Interviewer: The target is a DUF5615 domain-containing protein from Pyrodictiaceae.

Target sequence: MARCLWLDGSLLKACRVLRARLEPLGVRVVCRSGLPDRAIDYMASRAGCAVATTDQRIVRATMQACWAKIPQGYAERKSARDLATHILKQLRRQCSWGR

Starting minibinder sequence: MEEETEEEREKRRRFREIFDSSPEFSRVFFSSLIELDKVIERYKGTLSIEELRELLRESFKKELPKIKNLSEEEKDLLLEFLEIYLEVRVQ

Here is the predicted structure of the unmutated complex.
Amino acid sequence: MARCLWLDGSLLKACRVLRARLEPLGVRVVCRSGLPDRAIDYMASRAGCAVATTDQRIVRATMQACWAKIPQGYAERKSARDLATHILKQLRRQCSWGR
Amino acid sequence: MEEETEEEREKRRRFREIFDSSPEFSRVFFSSLIELDKVIERYKGTLSIEELRELLRESFKKELPKIKNLSEEEKDLLLEFLEIYLEVRVQ
């Protein structure tokens, strides 16, 4: 089943690694930033994307798409590969992604 | 790794500022997304993504004059972000 992942701008350093891992499996990775949360939520929901973000203020219950939260400190300090692995782990935990 | 130019970062910051400060712009933005969804659903499986992009640009030129109170900068930003949605939605 095709899936989609939208990466918030603070996670863009993991973009290339996530595309390399996910696109061969038919999973799209959107590496776009700067849109308001409401706009991202609408777009991601309609496109079948989960959203990965570092914004801890997100209230997941109010969102149409599934938003997985990543600690900001982790995003800043880890390599692109370690961050990509962590993002996938959190998508599995928080958004029930199978891998 | 794909990297943003400084111009792209500034453009996104302006979009967010306008979106947050202008209820009219945000209303037009969501209305435009809803209309784009209808176009995508109508032609999905019939047109390629490049054909849909061309259709979006043509429709935008015809429909934008009907949306009052938007500057040319606001119209350009709207189109740019609608194209982002098209890319996300059609894949």

Designer: Every structure and outcome here comes from a computational prediction, with no measurement of binding behind it.

Interviewer: What does Met1Val/Glu2Ala do to the binder?

Designer: The prediction is essentially unchanged. In the binder's opening loop, Met1 rests against target Lys13 and Arg16, and Glu2 forms a salt bridge with target Arg19. Their replacements only graze target Arg16, so the original contacts seem dispensable. The starting design remains the current lead.

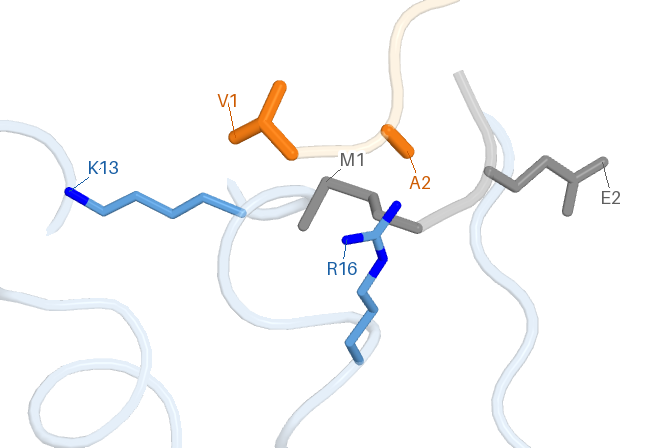
Met1Val/Glu2Ala near target Lys13 and Arg16, with the old binder laid onto the new pose, old side chains gray, new ones orange and target residues blue. In every panel, a dashed line is a polar contact in that particular model; the description keeps to bonds found in a majority of the models.

Interviewer: And Phe29Tyr/Tyr85Asp?

Designer: A large predicted loss. Binder Phe29, in helix 2, lies against target Ala39 and Met43, while Tyr85, in helix 4, covers target Met43 and Arg46. The variant cannot be placed reliably. A hydroxyl added to a nonpolar contact could be costly, as could swapping a ring for a short acid.

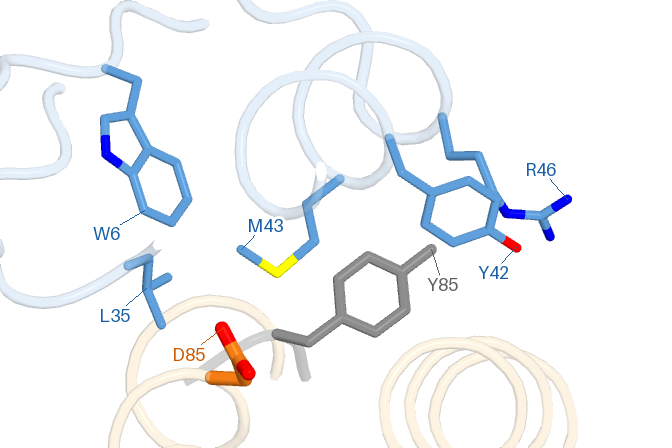
Tyr85Asp with target Trp6, Leu35, Tyr42, Met43 and Arg46.

Interviewer: How does Ile34Val/Asp37Gln fare?

Designer: It gives a predicted loss. In binder helix 2, Ile34 only brushes target Tyr42, whereas Asp37 hydrogen-bonds to that tyrosine and forms a salt bridge with target Arg46. Glutamine is longer and uncharged, but with the new pose uncertain, I cannot tell which mutation matters.

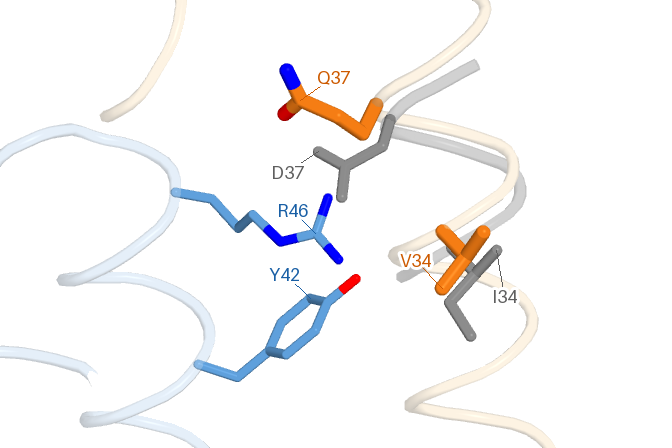
Ile34Val/Asp37Gln with target Tyr42 and Arg46.

Interviewer: What about Phe29Tyr/Phe30Asn?

Designer: The predicted loss is large. These neighboring binder rings together cover target Arg38, Ala39, Tyr42 and Met43. No dependable pose emerges once both positions become more polar, which suggests that this face of the target helix prefers a hydrophobic partner.

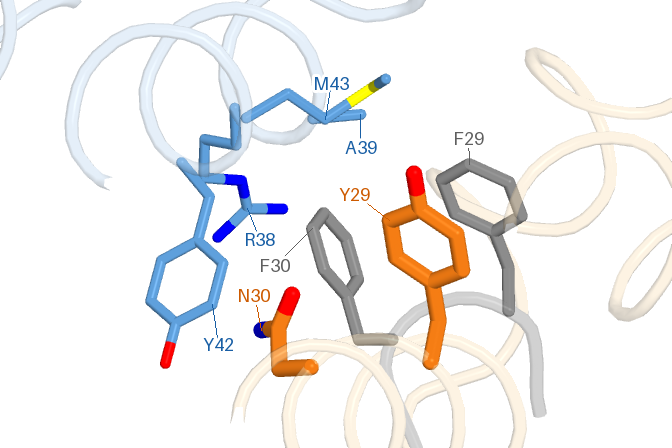
Phe29Tyr/Phe30Asn with target Arg38, Ala39, Tyr42 and Met43.

Interviewer: Suppose the mutations are Ile34Trp/Val88Ala.

Designer: That brings a predicted loss. Binder Val88, in helix 4, sits against Trp6 and Val30 on the target's strands, and its backbone hydrogen-bonds to target Arg28. Alanine would fill less of that space, while tryptophan adds bulk near target Tyr42. Either might hurt, and the variant's placement is too doubtful to separate them.

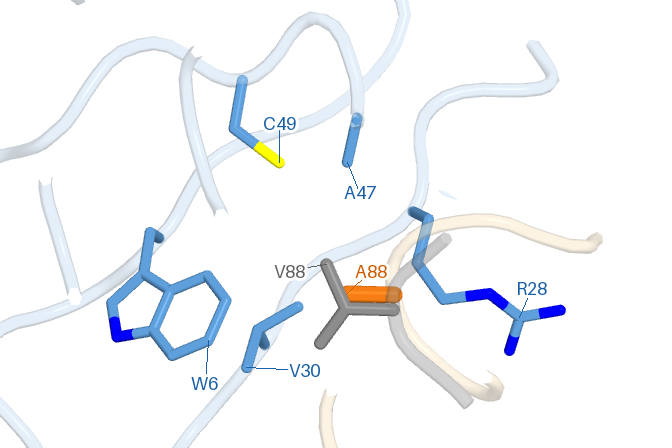
Val88Ala with target Trp6, Arg28, Val30, Ala47 and Cys49.

Interviewer: What happens with Arg16Phe/Tyr85Met?

Designer: A large loss is predicted. Binder Arg16, in helix 1, hydrogen-bonds to the backbone of target Leu35 and leans on target Pro36. Phenylalanine's side chain cannot make that bond, and methionine removes the ring over target Met43 and Arg46. There is no trustworthy pose to show what replaces those contacts.

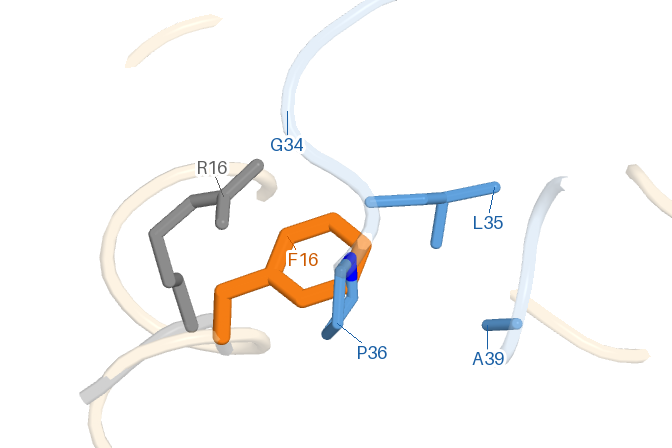
Arg16Phe, with the variant laid onto the earlier design's pose, near target Gly34, Leu35, Pro36 and Ala39.

Interviewer: And Phe19Leu/Ile84Val?

Designer: This design suffers a large predicted loss. Binder Phe19, in helix 1, meets target Pro36 and Arg38, and Ile84, in helix 4, meets target Arg32. Both replacements are smaller but still hydrophobic. The pose becomes uncertain, and the old contacts do not explain so large an effect.

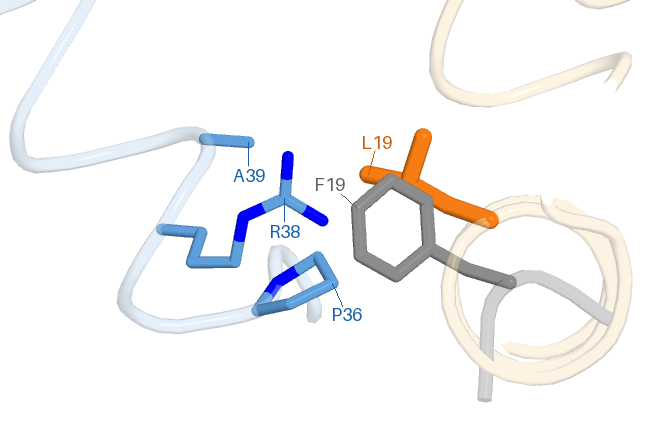
Phe19Leu with target Pro36, Arg38 and Ala39.

Interviewer: Where does Phe15Met/Asp37Trp land?

Designer: At a large predicted loss. Binder Phe15, in helix 1, lies over Leu35 and Pro36 in a target loop. Flexible methionine may cover them less well, and tryptophan may crowd the spot beside target Tyr42 and Arg46. Both ideas are tentative, since the binder finds no convincing position.

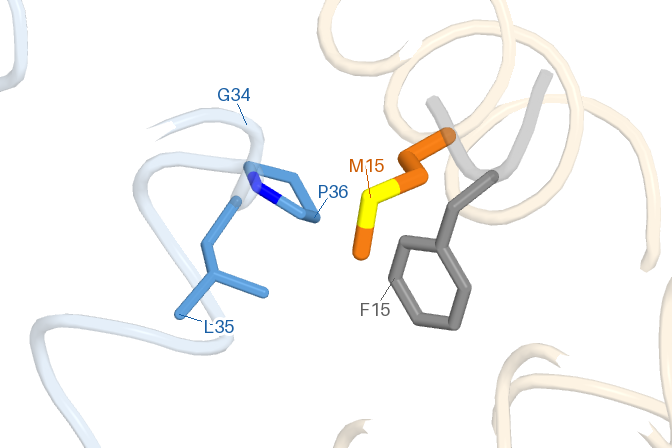
Phe15Met with target Gly34, Leu35 and Pro36.

Interviewer: What comes of Asp37Asn/Phe81Val?

Designer: A large predicted gain. Binder Asn37 only skims target Tyr42 and Arg46, giving up the aspartate's hydrogen bond and salt bridge. In helix 4, Val81 keeps the phenylalanine's contact with target Leu35 and also meets target Met43. The smaller side chain may let the helix settle better, though neither mutation can be credited alone. Both carry forward in what is now the current lead.

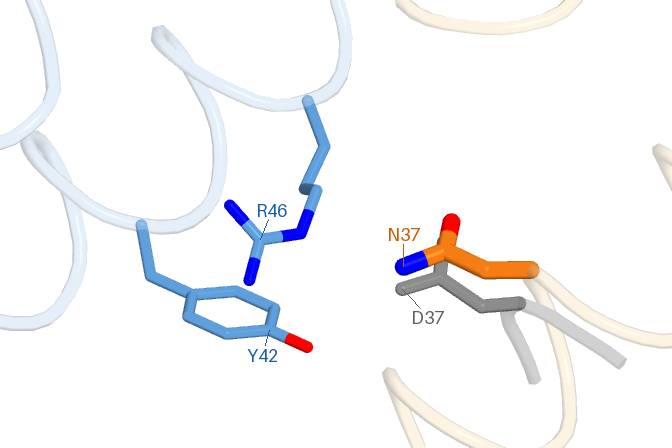
Asp37Asn with target Tyr42 and Arg46.

Interviewer: From there, what does Arg12Ala/Phe29Asn do?

Designer: It produces a large predicted loss. Binder Arg12, in helix 1, hydrogen-bonds to the backbone of target Ser33 and touches target Gly34, though it sits near the like-charged target Arg32. Alanine shortens that reach, and asparagine takes the hydrophobic ring away from target Ala39 and Met43. The resulting placement is unreliable.

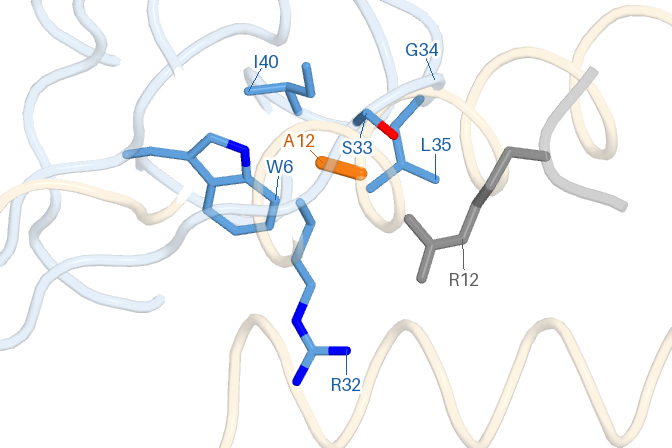
Arg12Ala, with the variant laid onto the earlier design's pose, near target Trp6, Arg32, Ser33, Gly34, Leu35 and Ile40.

Interviewer: How about Arg16Tyr/Ile34Thr?

Designer: The result is a large predicted loss. Binder Tyr16 lies against target Leu35 and Pro36 but lacks the arginine's hydrogen bond, which in the current lead goes to the backbone of target Gly34. Binder Glu4 also loses its bond to target Ser33. Meanwhile, binder Thr34 gains a hydrogen bond to target Tyr42, and Ile84 reaches target Leu35. Perhaps the new ring disturbs the fit along the target loop.

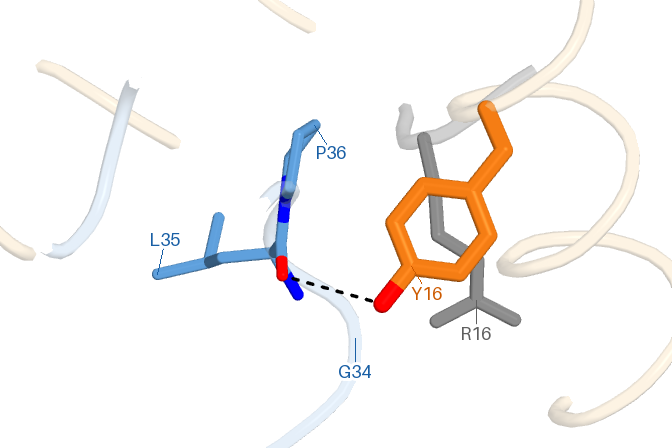
Arg16Tyr with target Gly34, Leu35 and Pro36.

Interviewer: And Arg12Ser/Phe19Gly?

Designer: Here the prediction is a large loss. Binder Ser12 still bonds to the backbone of target Ser33, but Gly19 abandons the ring's contacts with target Pro36, Arg38 and Ala39. Binder Arg16 lets go of target Gly34 and Pro36, and Glu87 loses its salt bridge with target Arg32. Glycine offers no side chain and tends to destabilize helices, which could explain the wider loosening.

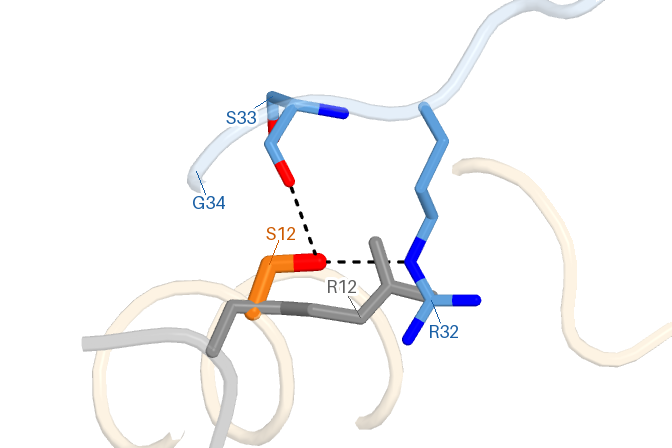
Arg12Ser with target Arg32, Ser33 and Gly34.

Interviewer: What is the effect of Arg12Glu/Ile84Met?

Designer: No appreciable change is predicted. Binder Glu12 turns the like-charge encounter with target Arg32 into a salt bridge and hydrogen-bonds to target Ser33. Binder Met84 shifts from target Arg32 to Trp6 and Met43. However, binder Phe15 and Arg16 both leave target Pro36, and Glu4 loses its bond to target Ser33. These trades may cancel, and the current lead stays.

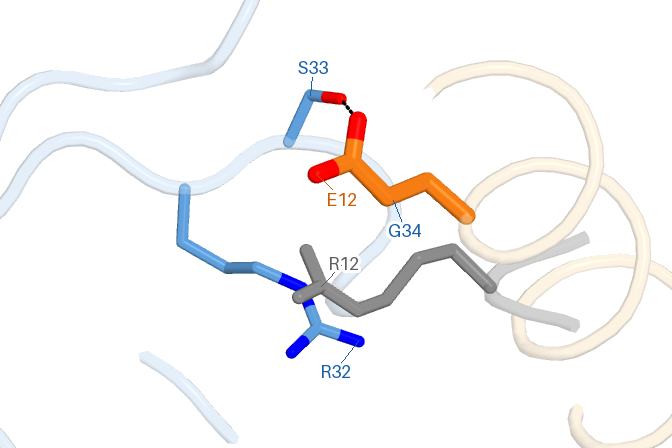
Arg12Glu with target Arg32, Ser33 and Gly34.

Interviewer: What about Phe19Ile/Tyr85Phe?

Designer: That pair gives a predicted loss. Binder Ile19 keeps only target Pro36, while Phe85 retains target Met43 and Arg46 and adds Tyr42. Binder Ile34 and Asn37 also engage that target helix more, but Phe30 slips off target Tyr42 and Arg16 loses its backbone bond. With contacts moving both ways, the cause is unclear.

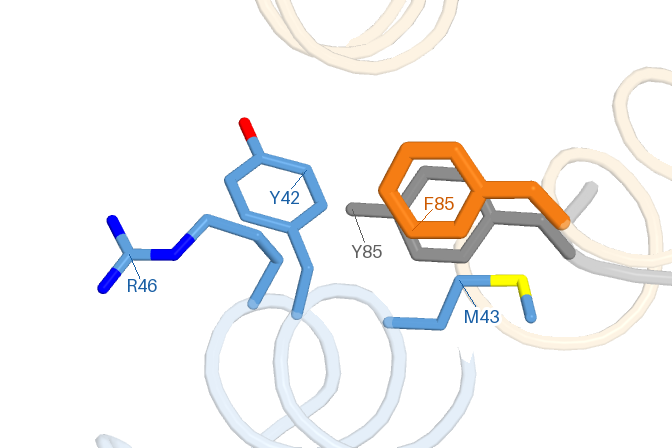
Tyr85Phe with target Tyr42, Met43 and Arg46.

Interviewer: And Tyr85Glu/Gln91Asp?

Designer: They lead to a large predicted loss. Binder Tyr85 covers target Met43 and Arg46, and the terminal Gln91 touches target Arg28. Acids might seem natural partners for those arginines, yet no credible pose results. I infer that charge is a poor substitute for the ring's broad surface.

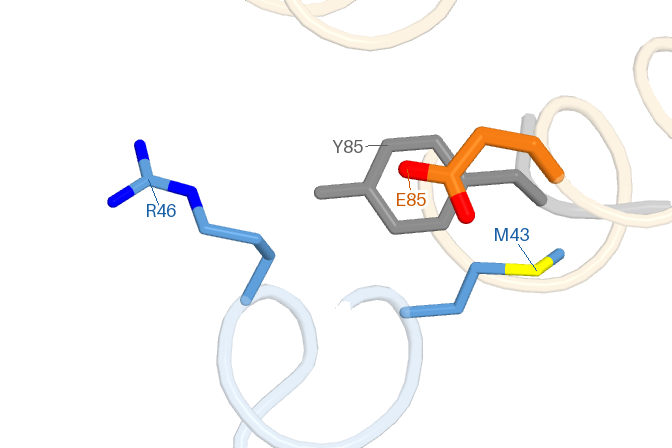
Tyr85Glu with target Met43 and Arg46.

Interviewer: How does Arg16Phe/Tyr85Glu compare with the current lead?

Designer: It shows a large predicted loss. The binder gives up both the side chain that bonds to target Gly34 and the ring over target Met43, and its position becomes uncertain. Each mutation has appeared in another losing design, but never alone, so the blame cannot be divided.

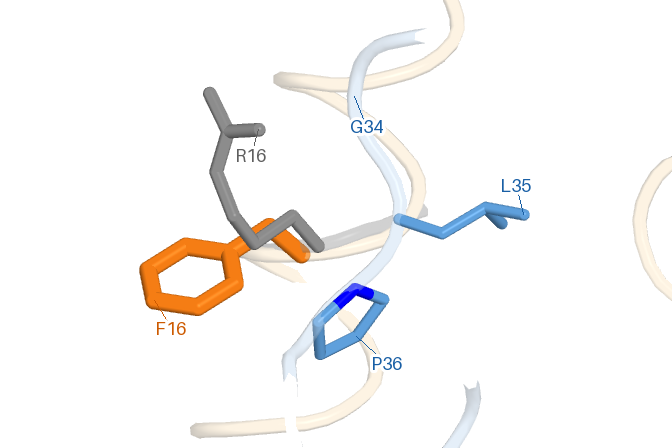
Arg16Phe, with the variant laid onto the earlier design's pose, near target Gly34, Leu35 and Pro36.

Interviewer: What does Arg12Leu/Phe19Val give?

Designer: The prediction stays about level. Binder Leu12 loses the arginine's hydrogen bond but avoids the like charge and lies along target Ser33, Gly34 and Leu35. Binder Val19 holds only target Pro36, and several contacts elsewhere rearrange. Leucine may compensate for the missing ring, so Phe19 is apparently replaceable in some settings. Neither mutation is kept.

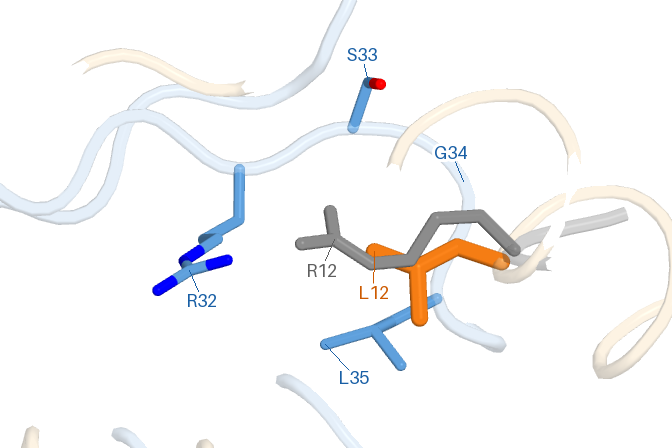
Arg12Leu with target Arg32, Ser33, Gly34 and Leu35.

Interviewer: And Arg16Lys/Ile34Glu?

Designer: This is a predicted gain. Binder Lys16 keeps target Pro36 but drops the bond to target Gly34, so that bond is evidently not essential. Where isoleucine only brushed target Tyr42, binder Glu34 now rests against it and hydrogen-bonds to it, although binder Arg89 loses a bond to the backbone of target Arg46. Glutamate's reach may help, but the design with Thr34 also bonded to that tyrosine and lost, so the bond guarantees nothing. Both mutations join the current lead.

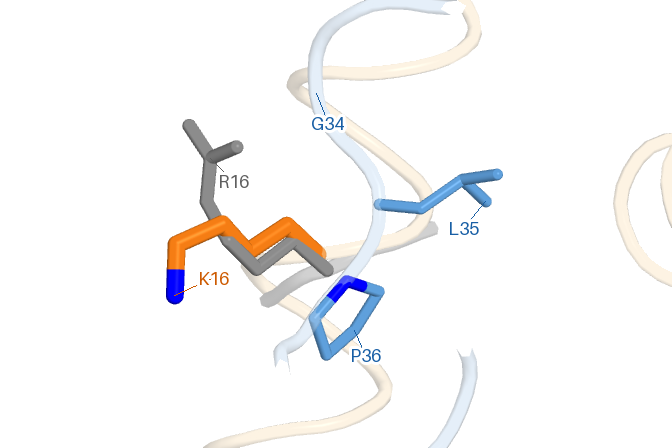
Arg16Lys with target Gly34, Leu35 and Pro36.

Interviewer: Which design is best overall?

Designer: The one carrying Arg16Lys/Ile34Glu/Asp37Asn/Phe81Val. It is a large predicted gain over the start, and its interface is modelled with confidence.

Final sequence: MEEETEEEREKRRRFKEIFDSSPEFSRVFFSSLEELNKVIERYKGTLSIEELRELLRESFKKELPKIKNLSEEEKDLLLEVLEIYLEVRVQ

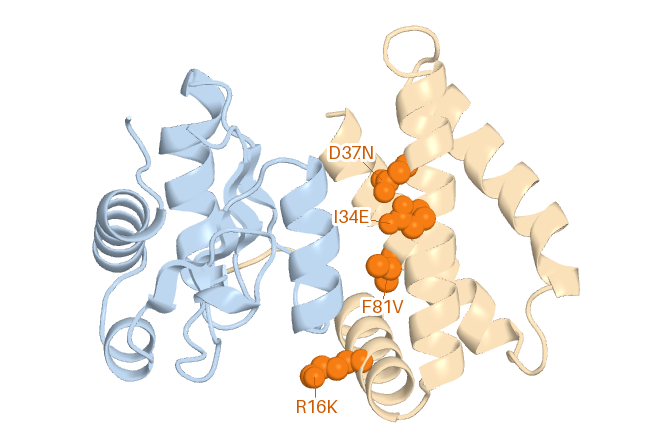
The whole final complex, with the target pale blue, the binder pale orange and side chains that differ from the start as orange spheres.

Interviewer: So what does this target want from a binder?

Designer: The predictions favor hydrophobic cover from target Leu35 and Pro36 across to Ala39, Tyr42 and Met43. Binder Phe15, Phe19, Phe29, Phe30, Leu33, Val81 and Tyr85 supply it, while Val88 covers target Trp6 and Val30. Bigger is not always better, since the largest gain includes a smaller residue at binder position 81.

Around that core, they favor polar side chains. Binder Glu34 and Asn37 both hydrogen-bond to target Tyr42 in the final model, Glu4 bonds to target Ser33, and Glu87 pairs with target Arg32. A long, flexible, basic residue suits binder position 16, and position 12 can accommodate arginine, glutamate or leucine.

They disfavor more polar residues at binder positions 29 and 30, replacements for Tyr85, especially acids, aromatic rings at 16, tryptophan at 34 or 37, and glycine at 19. Because every mutation comes paired with another, these preferences are inferences about combinations, and no single substitution's effect is established.